# Antibody Fv design against a putative Se/S carrier protein-like domain-containing protein

Target sequence: MLLLTFNHSHDAMHAETVIDRHSIKGRLIPTPERISAQCGLTLKLPEADIETIQQLMQAESIQPSGYYGVDNSGTYTTLSES

Starting Fv, with VH and VL each numbered sequentially: VH: EVQLVESGGGLIQPGGSLRLSCAASGLTLSRYWMSWVRQAPGKGLEWVSVIFNNGQIYYADSVKGRFTISRDNSKNTLYLQMNSLRAEDTAVYYCARYGEVDISWGQGTLVTVSS VL: DIQMTQSPSSLSASVGDRVTITCQASQDVGFKLNWYQQKPGKAPKLLIYDADDLATGVPSRFSGSGSGTDFTFTISSLQPEDIATYYCQQLRSLQWTFGQGTRLEIK

Predicted starting complex, target first:
Amino acid sequence: MLLLTFNHSHDAMHAETVIDRHSIKGRLIPTPERISAQCGLTLKLPEADIETIQQLMQAESIQPSGYYGVDNSGTYTTLSES
Amino acid sequence: EVQLVESGGGLIQPGGSLRLSCAASGLTLSRYWMSWVRQAPGKGLEWVSVIFNNGQIYYADSVKGRFTISRDNSKNTLYLQMNSLRAEDTAVYYCARYGEVDISWGQGTLVTVSS
Amino acid sequence: DIQMTQSPSSLSASVGDRVTITCQASQDVGFKLNWYQQKPGKAPKLLIYDADDLATGVPSRFSGSGSGTDFTFTISSLQPEDIATYYCQQLRSLQWTFGQGTRLEIK
């Protein structure tokens, strides 16, 4: 499972629109407390590949504040931060 | 157990002001998206405002410039300051908490704007 | 603003009937559509989120389908406690607009 964090709601909503247009399953959620002391919006992508998502974000000039993986035990791993 | 309890509704004349409160228990309000939704008597639901957990705020066009959403994290309470009230603002006002896969609602507070 | 139009505005059905309510968006909302049940004098209750995901504790007779602009809400076998008004709401774009509601009665 892949999570993308955003500092601003318009970037998060834009990202959600982009993944929907590419038939990628995902939804916006409140950023999990364990990821950020900054409250924000997070795009939750259950089955997405990070390289695919990075390419889509770059193509649309969307810069998430971070990329996080979540394993089966619920442990969060930082994959990339801007 | 999550609870949202609205208060502060009442009868007010056009042009008046009211402040609604939504006290939350069983959750930390600032971790979630908080929204106000209203319903005029006998009518449908109308979205009014949202404050995201990062503090960004949005309003329905019908209330921009007159209503202000805010929160007090130390009291775990959401507010709606309503100024320059009009008859069309008469409604039951609900607060709603948007979680990851669920929405919790209060039972509402009635605002009546009438001469 | 994205306008949400529900059909029908009201309906009557018998216990055990299959009930279908539709919601049409004026613009593409992807999957960002919720369905709510509201009983008289009560707050709304979330039934379906993201077009087809059942909310926690909601009976399986409720379902949703669709994407883009055309959405369907179904009760597979109507129960007496399902008397309510049902609303759709899009959450793709602010303003987070609701449909006008569909009032459901038992014959």

The structures and binding effects described here, however plausible, come from computation and have not been measured.

## Trial 1: VL p.Arg92Gly

VL Arg92, in CDR-L3, packs against Asp20 on a target helix and forms a salt bridge with it. Introduced into the starting design, which is the first baseline, p.Arg92Gly produces a predicted loss in binding.

Gly92 only grazes target Met13. VH Tyr58 and VL Leu94 pick up target His10, while VH Phe52 loses Met13. Removing the side chain probably costs both packing and charge pairing with too little in return. The baseline keeps Arg92.

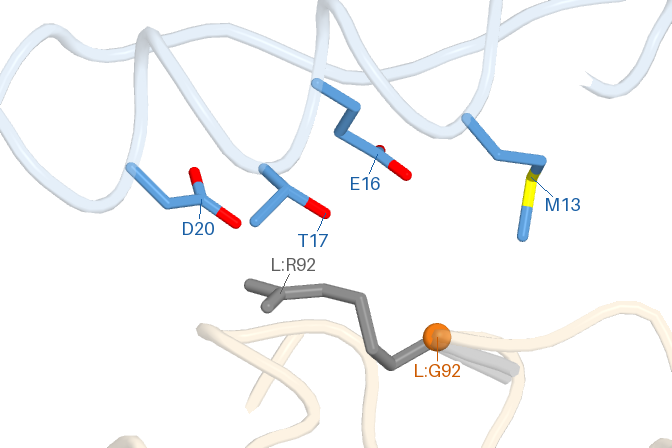
VL p.Arg92Gly near target Met13, Glu16, Thr17 and Asp20, with the old side chain in gray, the new in orange and target residues in blue. Only one of the repeated predictions is pictured each time, with dashes for its possible hydrogen bonds; only those that persist from model to model count as bonds in the text.

## Trial 2: VL p.Arg92Leu

The same arginine, paired with target Asp20, is now exchanged for leucine. Against the target, p.Arg92Leu makes for a better binder in the prediction.

Leu92 packs on target Glu16. VH Tyr58 gains Met13, and target Lys25 gains packing from VL Phe31 and a salt bridge with VL Asp52. The VH Gln56 contact with target His8 and the VL Lys32 bridge to Glu16 disappear. The arginine's charge is evidently dispensable, and a medium-sized side chain may let the Fv settle more favorably. Leu92 enters the baseline.

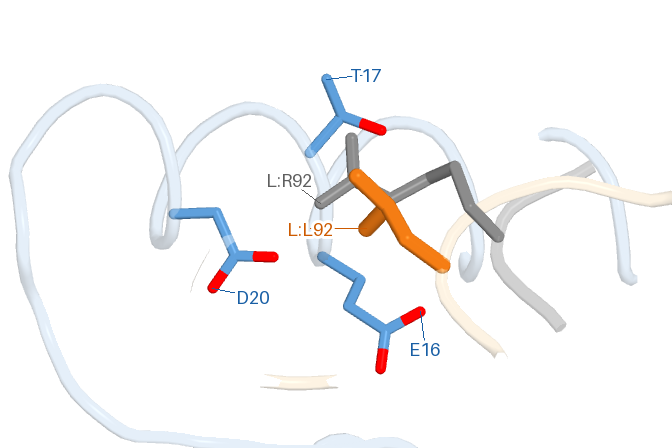
VL p.Arg92Leu with target Glu16, Thr17 and Asp20.

## Trial 3: VH p.Tyr58Phe

VH Tyr58, in CDR-H2, hydrogen-bonds to target Ser9 and packs on Ser9 and Met13. With p.Tyr58Phe under evaluation, the resulting Fv is predicted to bind about as tightly as the baseline.

Phe58 retains only the Met13 packing. Neighboring CDR-H2 residues lose contacts with target Asn7, Ser9 and Gly40, while VL Lys32 regains its bridge to Glu16. The hydroxyl seems to add little overall, perhaps because water serves Ser9 equally well. Tyr58 stays.

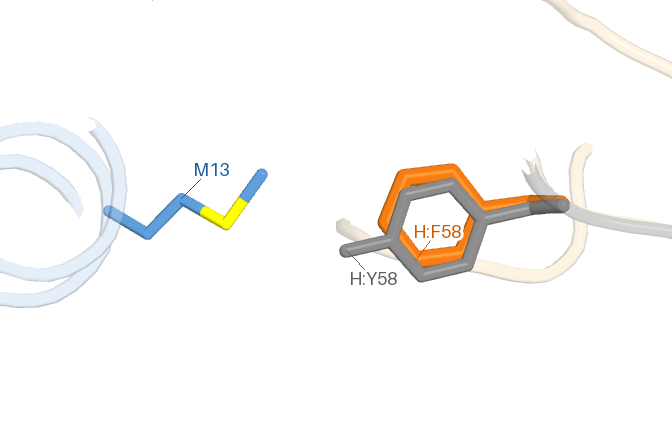
VH p.Tyr58Phe with target Met13, the old binder laid onto the new pose.

## Trial 4: VH p.Glu100Pro

VH Glu100, in CDR-H3, makes a backbone hydrogen bond to target Arg27, packs on Ile29 and forms a salt bridge with Lys44, all strand residues. Introducing p.Glu100Pro produces a loss in computed binding.

Pro100 preserves the hydrogen bond and the packing but cannot pair with Lys44. CDR-H2 also loses contacts with target Asn7 and Ser9. The missing salt bridge is the likeliest cause, although proline's rigidity could contribute. The baseline retains Glu100.

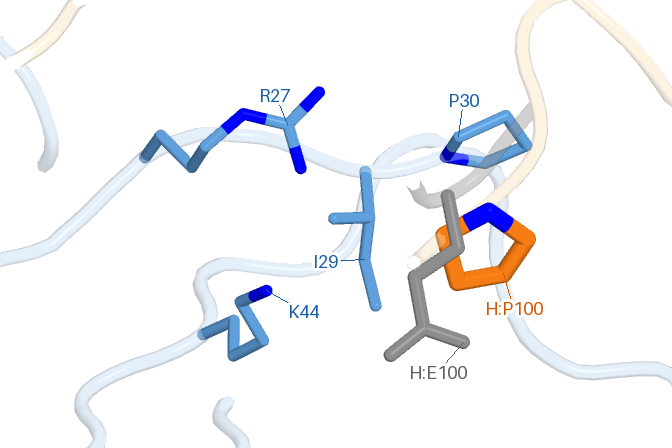
VH p.Glu100Pro with target Arg27, Ile29, Pro30 and Lys44.

## Trial 5: VL p.Leu92Tyr

VL Leu92 rests against Glu16 on the target helix. Replacing it through p.Leu92Tyr makes for a far worse predicted binder.

Tyr92 packs on target Thr17 instead. VL Lys32 recovers its Glu16 bridge, but packing is lost between VH Gln56 and Ser9, VH Tyr58 and Met13, and VL Phe31 and Lys25. Such scattered losses suggest that the long, rigid side chain shifts the Fv on the target. Alongside the glycine and arginine results, this points to a preference for intermediate size. Leu92 remains.

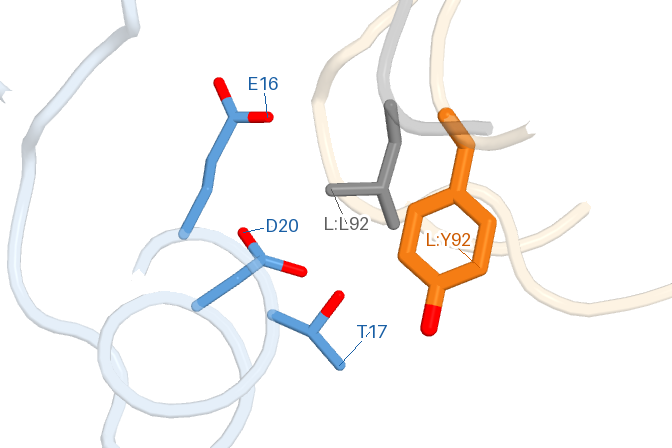
VL p.Leu92Tyr with target Glu16, Thr17 and Asp20.

## Trial 6: VH p.Trp33Phe

VH Trp33, in CDR-H1, lies on a hydrophobic patch formed by target Leu28, Ile29, Pro30 and Leu41. The replacement evaluated is p.Trp33Phe, and the resulting Fv is a tighter predicted binder than the baseline.

Phe33 covers the same residues. VH Glu100 adds packing on target Lys44, VL Phe31 reaches Ile24, and VL Lys32 bridges to Glu16 again, while CDR-H2 gives up contacts with Asn7, Ser9 and Gly40. The smaller ring may satisfy the patch while allowing other loops to approach more closely. Phe33 is carried forward.

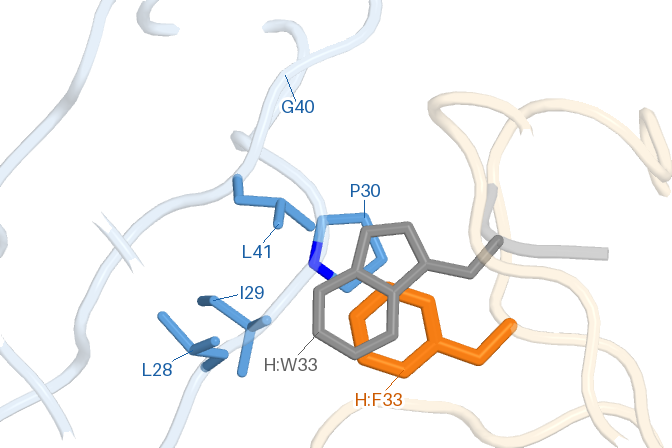
VH p.Trp33Phe with target Leu28, Ile29, Pro30, Gly40 and Leu41.

## Trial 7: VL p.Val29Ile

VL Val29, in CDR-L1, has no persistent contact with the target. Introduced into the baseline, p.Val29Ile produces essentially no net change in modelled binding.

Ile29 makes no lasting contact either. VL Phe31 loses target Ile24 and VL Ser93 loses a hydrogen bond to Glu16, which suggests that neither interaction is critical. The baseline keeps Val29.

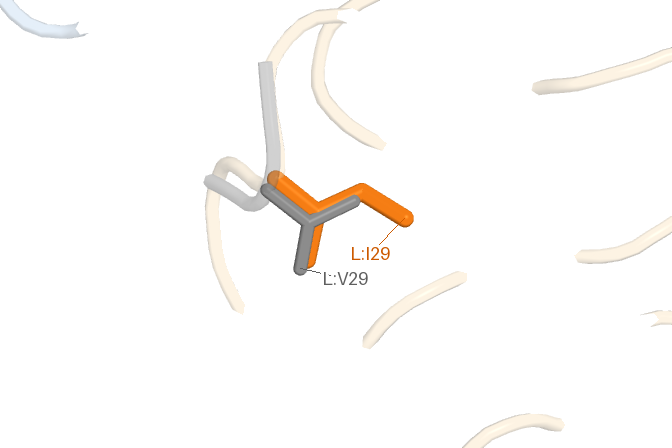
VL p.Val29Ile, with no target residue close enough to be drawn.

## Trial 8: VH p.Arg31Asn and p.Gln56Ala, VL p.Asp53Thr and p.Ser93Gly

VH Arg31, in CDR-H1, packs and forms a salt bridge with target Glu33 and hydrogen-bonds to the Thr31 backbone. VH Gln56 hydrogen-bonds to target Ser9, VL Asp53 in CDR-L2 pairs with Lys25, and VL Ser93 in CDR-L3 hydrogen-bonds to Glu16. Together, p.Arg31Asn, p.Gln56Ala, p.Asp53Thr and p.Ser93Gly make for a worse binder by prediction.

Asn31 still packs on Glu33 and hydrogen-bonds to it. Thr53 only brushes Lys25, and Ala56 and Gly93 have no stable partners. The accumulated loss of polar interactions probably explains the result, but no single replacement can be blamed. None is adopted here.

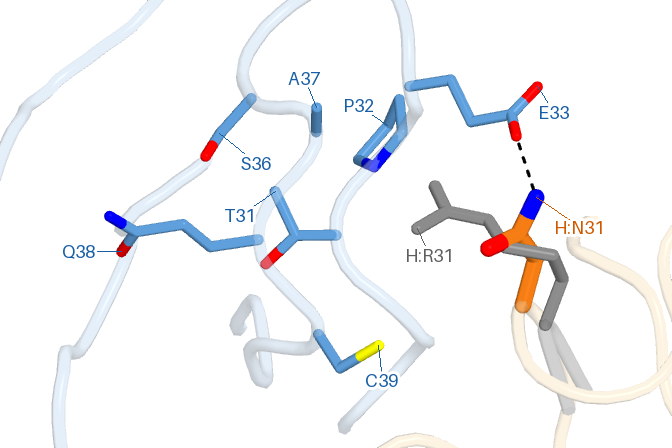
VH p.Arg31Asn with the target stretch Thr31 to Glu33 and with Ser36 to Cys39.

## Trial 9: VH p.Arg31Asn and p.Phe52Trp, VL p.Gly30Lys and p.Leu92His

VH Arg31 engages target Thr31 and Glu33, and VH Phe52, in CDR-H2, packs on Leu41. VL Gly30, in CDR-L1, and VL Leu92 both sit at the edge of contact with target Asp20. The combination evaluated is p.Arg31Asn, p.Phe52Trp, p.Gly30Lys and p.Leu92His, and it is expected to bind more tightly than the baseline.

Trp52 spans target Met13, Leu28 and Leu41, and Lys30 packs on Asp20. Asn31 hydrogen-bonds to and packs on Glu33, while His92 remains marginal to Asp20. VH Phe33 loses Leu28, VH Tyr58 loses Met13, and VL Phe31 loses Ile24.

Broader hydrophobic coverage by the indole and a positive charge beside the acidic helix are both plausible contributors, though neither is isolated. Asn31 also appears in the weaker combination of trial 8, so its own effect is unresolved. All four replacements join the baseline.

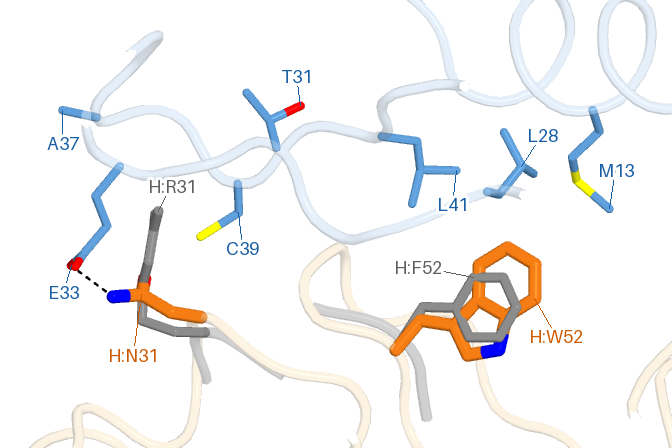
VH p.Arg31Asn and p.Phe52Trp with target Met13, Leu28, Thr31, Glu33 and Leu41.

## Trial 10: VH p.Ile103Val

VH Ile103 belongs to CDR-H3 but makes no consistent target contact. Introducing p.Ile103Val produces no appreciable change in predicted binding.

Val103 is likewise uninvolved, so the lost methyl group presumably matters little to the interface. Ile103 stays.

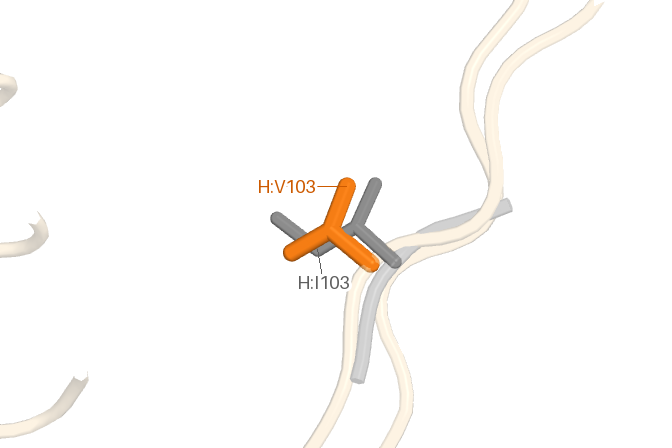
VH p.Ile103Val, with no target residue within drawing distance.

## Trial 11: VH p.Val101Asn

VH Val101, in CDR-H3, makes only glancing contact with target Lys44. Against the target, p.Val101Asn makes for a practically unchanged binder in the model.

Asn101 hydrogen-bonds to Lys44. That lysine is already paired with VH Glu100, and the added bond may only repay the cost of displacing water. The baseline retains Val101.

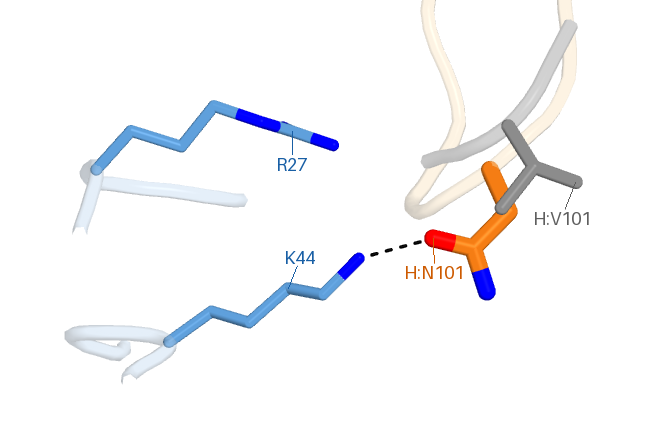
VH p.Val101Asn with target Arg27 and Lys44.

## Trial 12: VL p.Phe31Ser

VL Phe31, in CDR-L1, packs on Lys25 in a target loop. Here p.Phe31Ser is evaluated, and the resulting Fv has about the same predicted affinity as the baseline.

Ser31 still contacts Lys25 despite being much smaller. The aromatic ring appears unnecessary, possibly because VL Asp52 and Asp53 already hold this lysine. Phe31 remains in place.

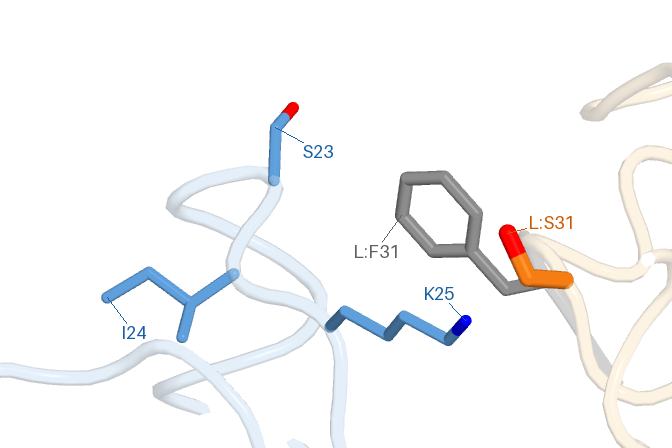
VL p.Phe31Ser with target Ser23, Ile24 and Lys25.

## Trial 13: VH p.Asn31Trp, VL p.Phe31Ile, p.Lys32Asn and p.Asp53Leu

VH Asn31 hydrogen-bonds to and packs on target Glu33. VL Phe31 packs on target Lys25, with which VL Asp53 forms a salt bridge. VL Lys32, in CDR-L1, bridges to Glu16 and Asp20 and packs on Arg27. Introduced together, p.Asn31Trp, p.Phe31Ile, p.Lys32Asn and p.Asp53Leu produce a large loss in predicted binding.

The complex cannot be modelled with confidence, so no new contacts can be assigned. Removing the charges that complement Glu16, Asp20 and Lys25 is a reasonable suspect, as is the bulk of tryptophan beside Glu33. VL position 31 tolerates serine, but that does not clear isoleucine. The baseline takes none of these replacements.

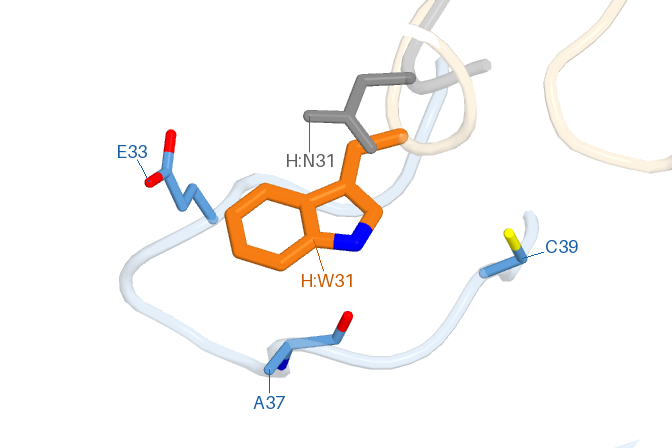
VH p.Asn31Trp with target Glu33, Ala37 and Cys39.

## Trial 14: VH p.Leu29Ile

VH Leu29, in CDR-H1, has no sustained contact with the target. The replacement p.Leu29Ile makes for a binder of much the same computed strength.

Ile29 also stays clear of the target. This position usually points into the antibody, where a similar hydrophobic side chain can probably support the loop equally well. Leu29 is kept.

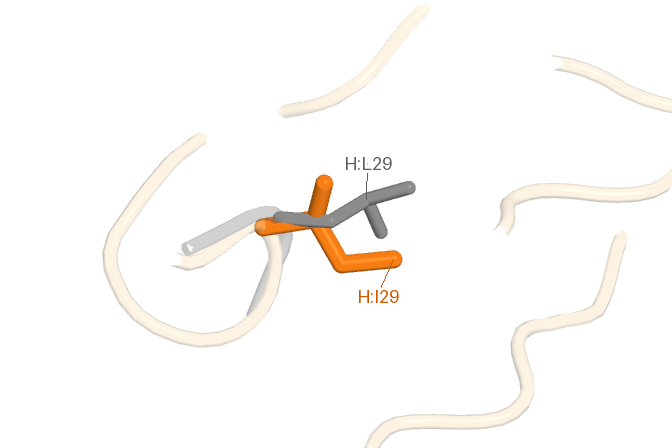
VH p.Leu29Ile, with no target residue near enough to appear.

## Trial 15: VL p.Leu94Ser

VL Leu94, in CDR-L3, just skims target Met13. The replacement under evaluation is p.Leu94Ser, and the resulting Fv is predicted to bind roughly as tightly as the baseline.

Ser94 has no regular target contact, and the hydrogen bond to target Ser9 passes from VH Gln56 to VH Asn54. The leucine seems to contribute little, perhaps because VH Trp52 already covers Met13. The baseline keeps Leu94.

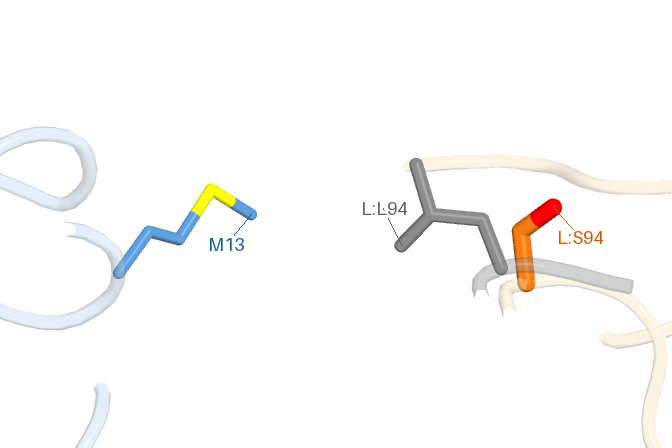
VL p.Leu94Ser with target Met13.

## The final design

The best design overall comes from trial 9. Relative to the start, it carries VH p.Arg31Asn, p.Trp33Phe and p.Phe52Trp, with VL p.Gly30Lys and p.Arg92His, the last reached by way of leucine. It is predicted to bind far better than the starting Fv, and its interface is modelled with confidence.

Final sequence: VH: EVQLVESGGGLIQPGGSLRLSCAASGLTLSNYFMSWVRQAPGKGLEWVSVIWNNGQIYYADSVKGRFTISRDNSKNTLYLQMNSLRAEDTAVYYCARYGEVDISWGQGTLVTVSS VL: DIQMTQSPSSLSASVGDRVTITCQASQDVKFKLNWYQQKPGKAPKLLIYDADDLATGVPSRFSGSGSGTDFTFTISSLQPEDIATYYCQQLHSLQWTFGQGTRLEIK

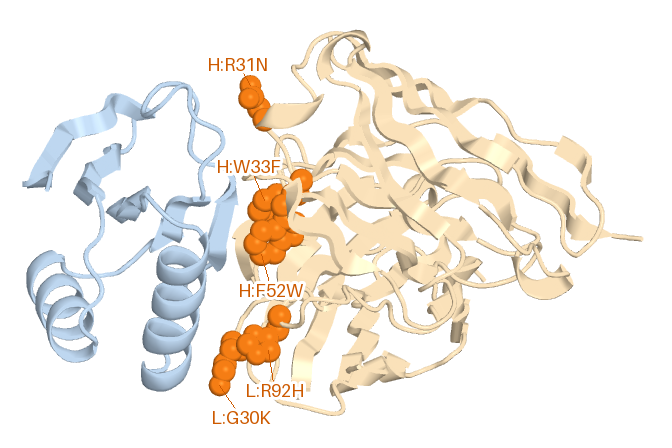
The whole final complex, with the target in pale blue, the binder in pale orange and side chains that differ from the start as orange spheres.

## What this target wants from a binder

The predictions favor aromatic coverage of the target's hydrophobic patch. At VH 33, phenylalanine is preferred to tryptophan and lies on Ile29, Pro30 and Leu41. VH Trp52 covers Met13, Leu28 and Leu41, although its support comes only from a combined replacement.

Around that patch, the models favor complementary charges. VH Glu100 pairs with target Lys44, VL Asp50 with Arg27, and VL Asp52 and Asp53 with Lys25. VL Lys32 pairs with Glu16 and Asp20 on the helix, and VL Lys30 packs on Asp20. Of these positions, only VH 100 is tested alone. Neutral polar side chains complete the rim, with VH Asn31 bonding to target Glu33, VH Asn53 to the Gly40 backbone and VH Gln56 to Ser9.

At VL 92, the predictions favor a medium-sized side chain, either leucine or, within its combination, histidine. They argue against glycine and especially tyrosine there, against proline at VH 100, and against removing several polar or charged partners at once. The replacements tried at VH 29, 58, 101 and 103 and the single replacements at VL 29, 31 and 94 leave predicted binding about level, so an extra hydrogen bond or a larger side chain at the periphery is not in itself a gain.